# A minibinder against a DUF2383 domain-containing protein

The binder covered a mostly helical surface of a DUF2383 domain-containing protein from Eubacteriales: a stretch rich in methionine and alanine, bordered by a loop and by lysine and arginine side chains. All structures and changes in binding described here were computed, and none was measured.

Target sequence: MEDSEALLRFIHKNAAMGVGTLPQALSLPQSRAMTSALQDQLREYRSIAARSQSYAKEKGLHLKGPGSAALTMSGMMLRAQTALDPSTSKLAEMMIQGSTMGTVEMTRRLHQLSDQSDPELVSLGRQLLQTEEQNIQQMKRFL

Starting binder: DIEAAIRSLSRDEIKELLRILARIMFELLVNYIQNDEDEPTEEEERLMIEPAEITRMVLEALQ

Predicted structure:
């Protein structure tokens, strides 16, 4: 129970952070290829966030998501790195770093689940993991 | 006065400060995402806002 709720909160935080952060990246000048890639990733994070909220509603759980502080900080981090290095390669590196941390922690959390974990929750967690792995491969072409 | 201190920095010092701030903010975001608690405390929120505000000031100084 506690591990399942914690997993749901992690999945939702990850996806919702992507939903809030990627529009800030899209506001920067980007090539058509990078813009298209970021839009695809935003769509995937929106799908995962929506699915997480539906699961929470069915279970009577409330998911708050990232507050203004976290989103403001992520936007400032993006602006700081862009001021230091505005290249597409650096943006791709930042995206890979974020997705890699999500992949590592999602994998760890999936391994910690009991045999009685809800298959729908496990499926949602694997969707996030697969999305982050795909995002890393997609960003590698921009390095 | 933080703003006055930032304005006194050389351009190279400003860039180094930005690198440090970006690393701090990345680590704080990772910690936030991996935290199991639903709502951050007021102190936790402040810890995210302060580096963001300092970063804004530094970016203005960088021009």
């Amino acid at each position: 129970m506690e591990d399942s709720e914690a997993l749901l909160r992690f999945i939702h935080k990850n996806a919702a952070m992507g939903v809030g952060t990627l529009p800030q990246a899209l506001s920067l000048p980007q090539s058509r290829a990078m813009t298209s890639a970021l839009q695809d990733q935003l769509r995937e994070y929106r799908s995962i966030a929506a699915r997480s909220q539906s699961y929470a509603k069915e279970k009577g759980l409330h998911l708050k998501g990232p507050g203004s502080a976290a989103l403001t900080m992520s936007g400032m981090m993006l602006r700081a790195q862009t001021a230091l290095d505005p290249s597409t390669s650096k943006l791709a590196e930042m995206m890979i770093q974020g997705s890699t941390m999500g992949t590592v922690e999602m994998t760890r959390r999936l391994h910690q689940l009991s045999d009685q974990s809800d298959p729908e929750l496990v499926s949602l967690g694997r969707q996030l993991l697969q999305t982050e792995e795909q995002n890393i491969q997609q960003m590698k072409r921009f390095l | 006065d933080i703003e006055a201190a930032i304005r006194s920095l050389s351009r190279d010092e400003i860039k180094e400060l930005l690198r440090i701030l970006a690393r701090i903010m990345f680590e704080l975001l990772v910690n936030y995402i991996q935290n199991d608690e639903d709502e951050p405390t007021e102190e936790e929120e402040r810890l995210m806002i302060e580096p963001a505000e300092i970063t804004r000031m530094v970016l203005e100084a960088l021009q």

Binder helices 2 and 3 lay along the nonpolar stretch, and the loop between them met the charged border. Mutations below are always the binder's, and the residues they contact are the target's.

## The methionine-rich face and its edges

Trial 1 combined p.Ile49Thr and p.Glu60Asp in helix 3. Ile49 had rested on Ala69, while Glu60 had no lasting contact. The variant was predicted to perform like the running best, then the starting design. Thr49 only grazed Ala69 and Asp60 stayed free, suggesting that this packing mattered little.

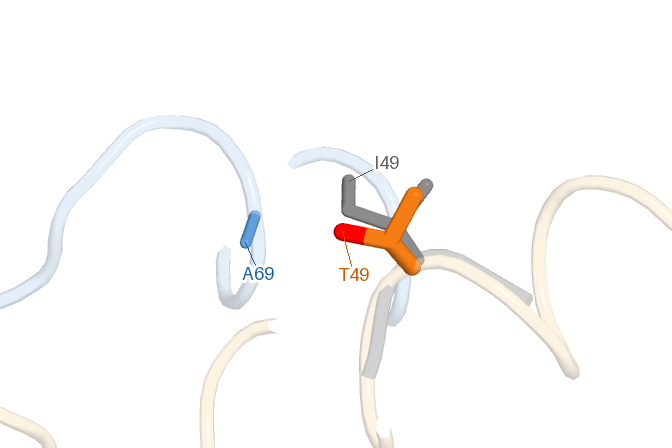
Mutation p.Ile49Thr beside target Ala69, with the old side chain gray, the new one orange and the target blue. Throughout, dashed lines are the polar contacts of just the one model drawn; some don't hold up in repeat predictions, and the text doesn't count them.

Trial 2 introduced p.Met25Gly, p.Leu28Phe and p.Gln34Leu in helix 2. Met25 had covered Met73, Met76 and Met77, Leu28 had touched Met73, and Gln34 had met Glu105 and made a backbone hydrogen bond to Arg109. Predicted binding strength seemed far lower than for the running best. Phe28 also reached Ala69 and Ala70, but Leu34 lost the hydrogen bond and Gly25 hardly met the methionines. Removing that side chain plausibly left a hydrophobic gap.

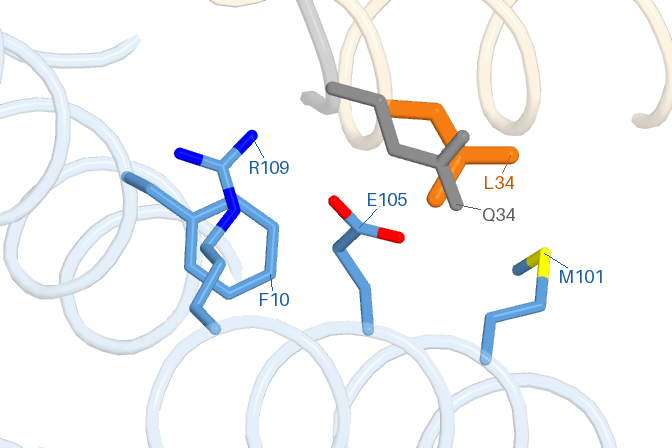
Mutation p.Gln34Leu with target Phe10, Met101, Glu105 and Arg109.

Trial 3 made p.Met25Tyr, p.Ile33Ala and p.Gln34Asn, replacing Met25 on the methionines, Ile33 on Phe10 and Met17, and Gln34 by Glu105 and Arg109. Seemingly, computed affinity was much lower than that of the running best. Tyr25 and Asn34 kept the old partners, while Ala33 made only a backbone hydrogen bond to Asn14. Lost packing at 33 or a rigid ring at 25 could have been responsible.

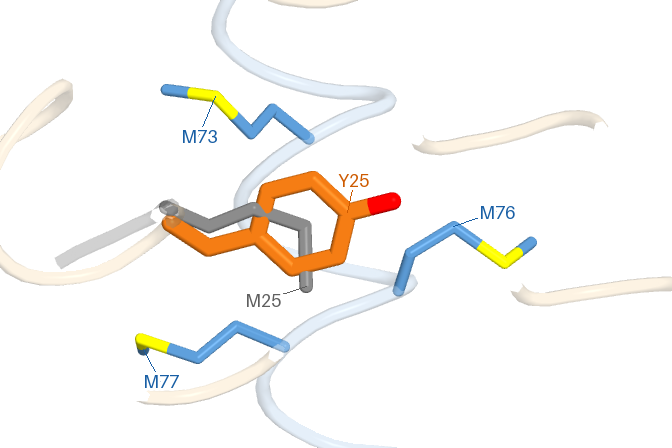
Mutation p.Met25Tyr with target Met73, Met76 and Met77.

Trial 4 paired p.Asp36Glu with p.Leu59Ile. In the loop, Asp36 had touched Ala6 and formed a salt bridge with Arg109; in helix 3, Leu59 had leaned on Arg79. The modelled binder performed about as well as the running best. Glu36 lost the salt bridge, while Ile59 added Ala80 and Ala83. These changes were perhaps minor, or cancelled out.

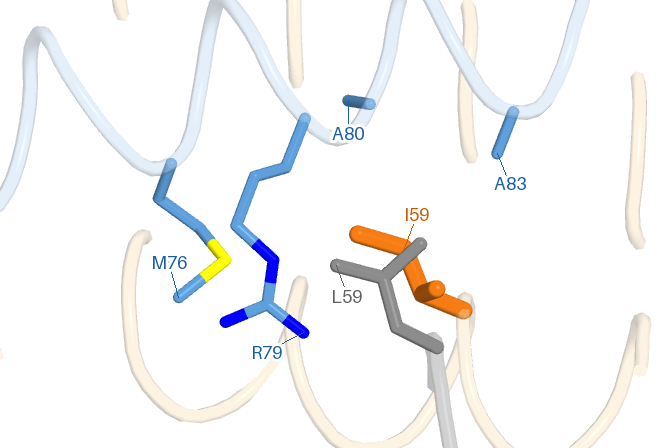
Mutation p.Leu59Ile with target Met76, Arg79, Ala80 and Ala83.

## The end of helix 2 and its neighbors

Trial 5 tested p.Phe26His and p.Gln34Leu. Phe26 had lain against Met77, Gln97 and Met101, and Gln34 beside Glu105 and Arg109. Predicted binding strength seemed level with the running best. His26 retained only Met77, while Leu34 kept its predecessor's contacts and added Met101. Leucine at 34 was thus unlikely to explain trial 2 by itself.

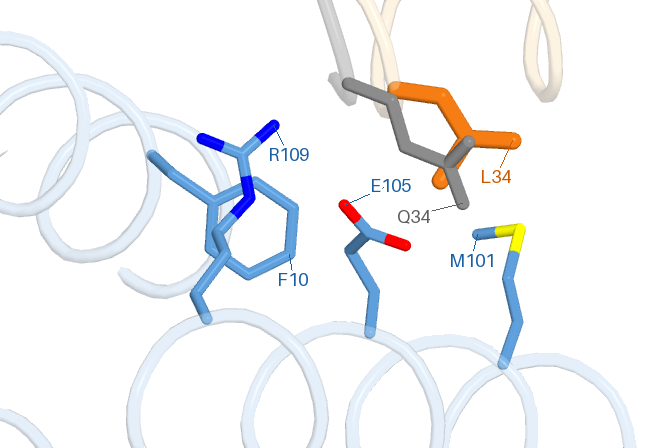
Mutation p.Gln34Leu with target Phe10, Met101, Glu105 and Arg109.

Trial 6 combined p.Ile33Met and p.Glu39Gln. Ile33 had sat on Phe10 and Met17, and loop residue Glu39 had formed a salt bridge with Lys64. Computed affinity was higher, and this variant became the running best. Met33 left Phe10 and spanned Lys13, Asn14, Met17 and Met101, while Gln39 touched Lys64 without the salt bridge. A longer, unbranched side chain may have fitted better at 33, though the pair was not separated.

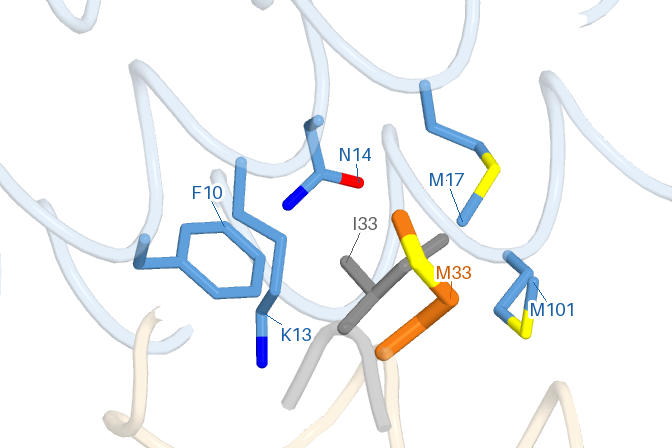
Mutation p.Ile33Met with target Phe10, Lys13, Asn14, Met17 and Met101.

Trial 7 introduced p.Met25Tyr, p.Leu29Met and p.Gln34Leu. Met25 had covered the methionines, Leu29 now only skimmed Met17, Met73, Ser74 and Met77, and Gln34 had bonded to Arg109 through the backbone. The binder was predicted to underperform the running best by a wide margin. Tyr25 and Leu34 preserved those contacts, Leu34 added Glu105, and Met29 settled on Met73 and Ser74. The contacts did not explain the drop, but Tyr25, shared with trial 3, was a suspect.

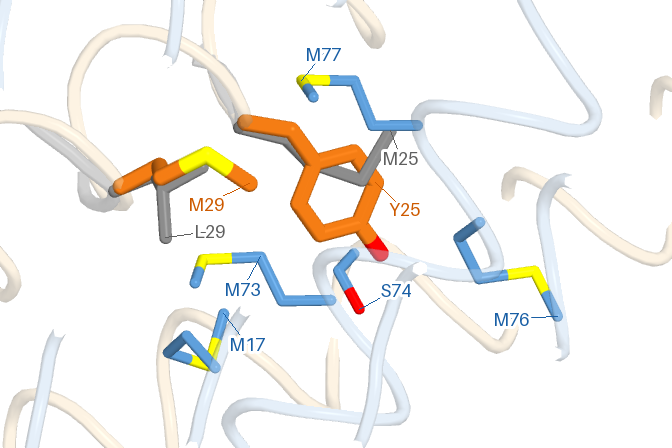
Mutations p.Met25Tyr and p.Leu29Met with target Met17, Met73, Ser74, Met76 and Met77.

## The rim and the connecting loop

Trial 8 made p.Arg19Ala in helix 2, with p.Glu45Val and p.Arg56Lys in helix 3. The old residues had touched Leu84, Ala69 and Met76, respectively. Predicted binding strength seemed unchanged from the running best. Val45 and Lys56 kept their partners, while Ala19 scarcely reached Leu84, so the long arginine there was probably dispensable.

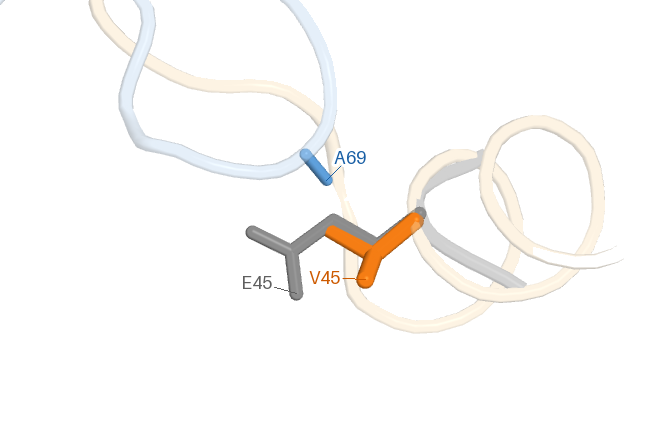
Mutation p.Glu45Val beside target Ala69.

Trial 9 paired p.Lys15Arg and p.Tyr32Phe in helix 2. Lys15 had touched Leu84; Tyr32 had contacted Lys13, Met17, Pro66 and Ala70. Seemingly, modelled affinity was the same as that of the running best. Arg15 added a hydrogen bond to the Leu84 backbone, and Phe32 kept every partner except Met17. The tyrosine hydroxyl appeared unnecessary.

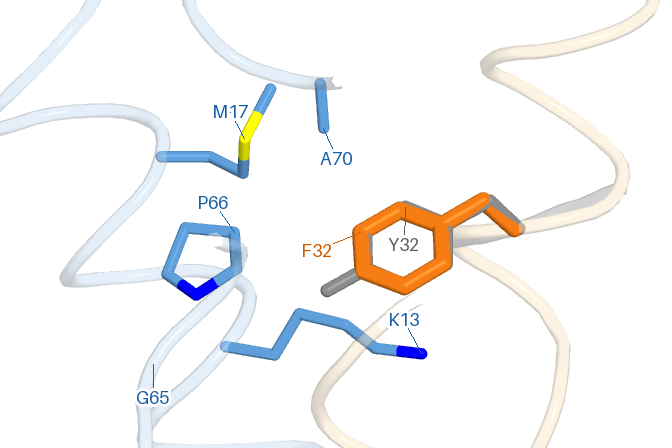
Mutation p.Tyr32Phe with target Lys13, Met17, Gly65, Pro66 and Ala70.

Trial 10 combined p.Asp36Asn, p.Thr41Ser and p.Glu45Ala. Asp36 had engaged Ala6, Arg9 and Arg109, loop residue Thr41 had no stable partner, and Glu45 had touched Ala69. The binder was predicted to outperform the running best and replaced it. Asn36 stayed on Ala6, traded the Arg109 salt bridge for a hydrogen bond and lost the backbone bond to Arg9. Ser41 remained free, Ala45 hardly touched Ala69, and binder Gln39 reached Pro66. The loop may have seated better, but no single mutation could be credited.

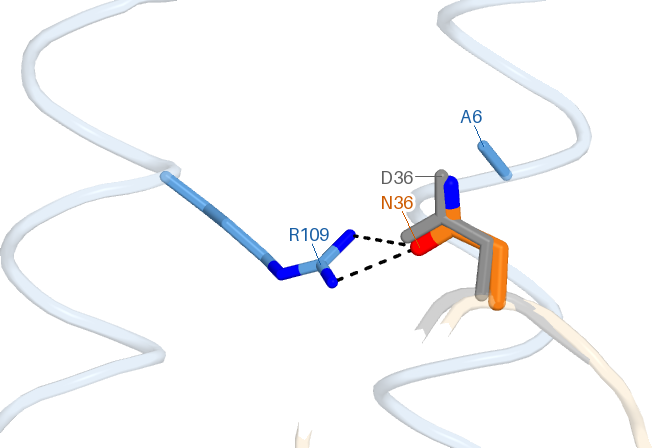
Mutation p.Asp36Asn with target Ala6 and Arg109.

## The middle of the interface

Trial 11 tested p.Lys15Arg, p.Leu29Gln and p.Tyr32Phe. Lys15 had touched Leu84, Leu29 had skimmed Ser74 and nearby methionines, and Tyr32 had lain on Lys13, Pro66 and Ala70. Computed binding strength seemed on a par with the running best. Arg15 and Phe32 behaved as in trial 9, and Gln29 hydrogen-bonded to Ser74, which may have offset the cost of a polar group among methionines.

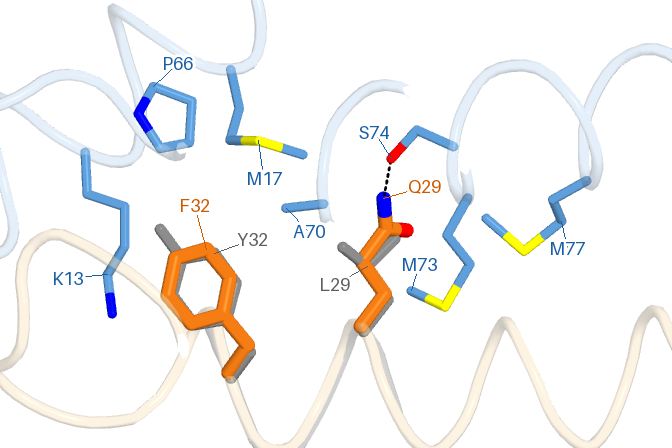
Mutations p.Tyr32Phe and p.Leu29Gln with target Lys13, Met17, Pro66, Ala70, Met73, Ser74 and Met77.

Trial 12 made p.Phe26Ile and p.Met48Ile. Phe26 had rested on Met77, and Met48, in helix 3, on Ala69, Ala70 and Met73. Predicted affinity was far below that of the running best. Ile26 kept Met77, but Ile48 lost Ala70, and binder Met33 slipped from Lys13 and Met101. Isoleucine branches close to the backbone, and at either site may have disturbed how the helices sat.

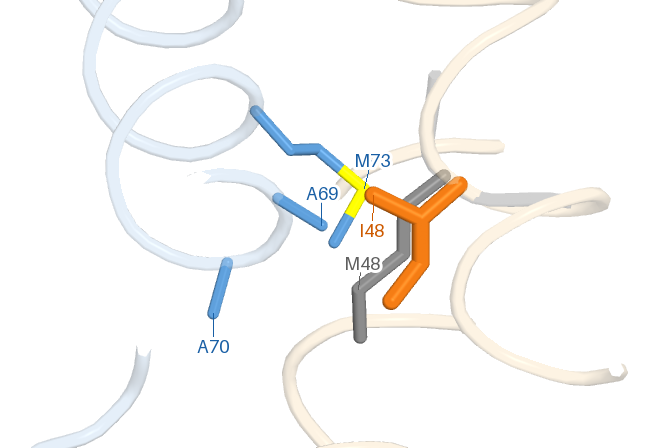
Mutation p.Met48Ile with target Ala69, Ala70 and Met73.

Trial 13 paired p.Leu29Met with p.Tyr32Val, replacing the leucine loosely touching Ser74 and the methionines, and the ring on Lys13, Pro66 and Ala70. The modelled binder underperformed the running best. Met29 packed against Met17, Met73 and Ser74, but Val32 kept only a backbone hydrogen bond to Lys13, and binder Gln39 lost Gly65 and Pro66. Since phenylalanine had been tolerated, the missing ring was a likely cause, though Met29 could have contributed.

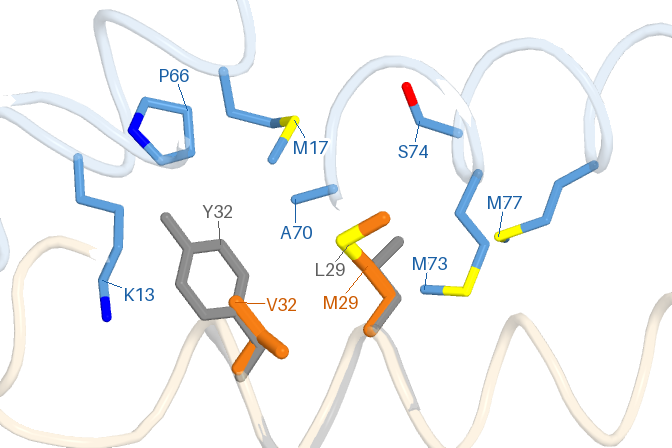
Mutations p.Leu29Met and p.Tyr32Val with target Lys13, Met17, Pro66, Ala70, Met73, Ser74 and Met77.

## Contacts across both helices and the loop

Trial 14 introduced p.Lys15Ser, p.Asp38Glu and p.Leu59Gly. Lys15 had touched Leu84, Leu59 had touched Arg79, and loop residue Asp38 had held Arg9 by a salt bridge and Lys64 by a hydrogen bond. Predicted binding strength seemed lower than for the running best. Glu38 kept these links and added Leu63 and Gly65, but Ser15 barely reached Leu84 and Gly59 lost contact. Reduced packing, or glycine loosening helix 3, may have outweighed the additions.

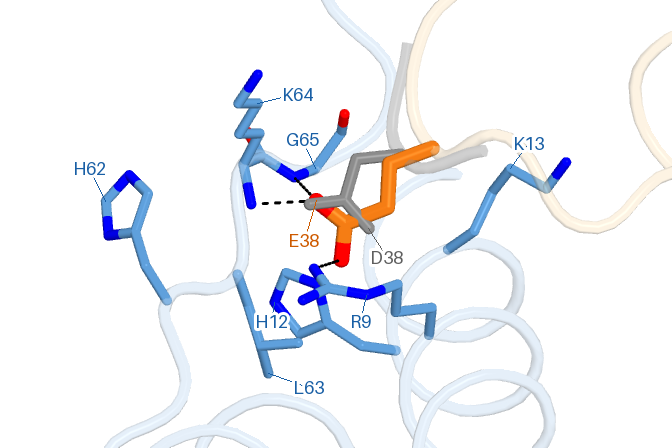
Mutation p.Asp38Glu with target Arg9, Lys13, Leu63, Lys64 and Gly65 among the residues drawn.

Trial 15 combined p.Leu28Phe and p.Met33Ile. Leu28 had touched Met73, and Met33 had spanned Lys13, Asn14, Met17 and Met101. Computed affinity was lower than that of the running best. Phe28 stayed on Met73, while Ile33 made only a backbone hydrogen bond to Lys13. This fitted a preference for methionine at 33, although Phe28 might also have hurt.

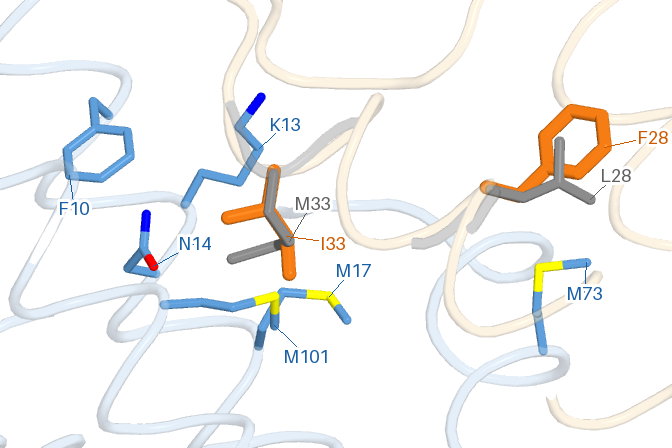
Mutations p.Met33Ile and p.Leu28Phe with target Phe10, Lys13, Asn14, Met17, Met73 and Met101.

Trial 16 made p.Leu18Phe, p.Glu37Leu and p.Pro40Gln. Leu18, in helix 2, had packed against Ala80 and Leu84; in the loop, Glu37 had made a backbone hydrogen bond to Lys13 and Pro40 had touched Ala70. The binder was predicted to fall far short of the running best. It could not be placed reliably on the target, so its contacts offered no explanation. Crowding at 18 or a less rigid loop were possibilities.

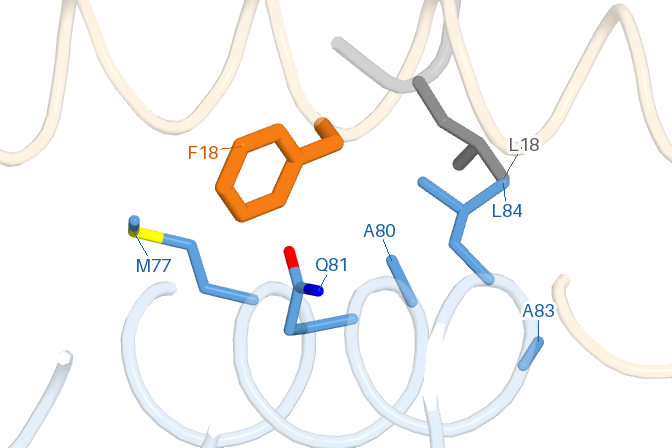
Mutation p.Leu18Phe with target Met77, Ala80, Gln81, Ala83 and Leu84.

## The resulting design

The best design overall came from trial 10 and carried p.Ile33Met, p.Asp36Asn, p.Glu39Gln, p.Thr41Ser and p.Glu45Ala. It was predicted to bind better than the starting design, with a confidently modelled interface.

Final binder: DIEAAIRSLSRDEIKELLRILARIMFELLVNYMQNNEDQPSEEEARLMIEPAEITRMVLEALQ

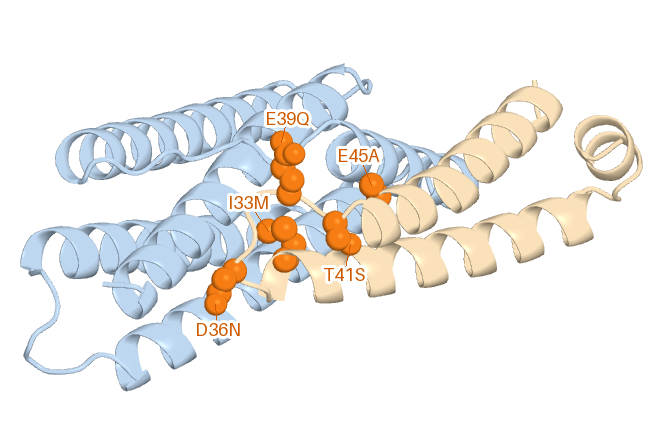
The final complex, with the target pale blue, the binder pale orange and side chains that differ from the start as orange spheres.

## What the target wants

The predictions favored flexible nonpolar side chains against the target's methionines: binder Met25 on Met73, Met76 and Met77, Met48 on Ala69, Ala70 and Met73, and Met33 between Met17 and Met101. They also favored an aromatic ring at 32 and an aliphatic residue at 59. In the loop, neutral amides served at 36 and 39, while Asp38 retained its salt bridge to target Arg9. Binder positions 19, 45, 49 and 56 tolerated the substitutions tried.

Because mutations came in groups, the cautions are inferences. The predictions disfavored designs with glycine or tyrosine at 25, phenylalanine at 28, methionine at 29, valine at 32, alanine or isoleucine at 33, or glycine at 59. Isoleucine at both 26 and 48, and the combination of Phe18, Leu37 and Gln40, were strongly disfavored.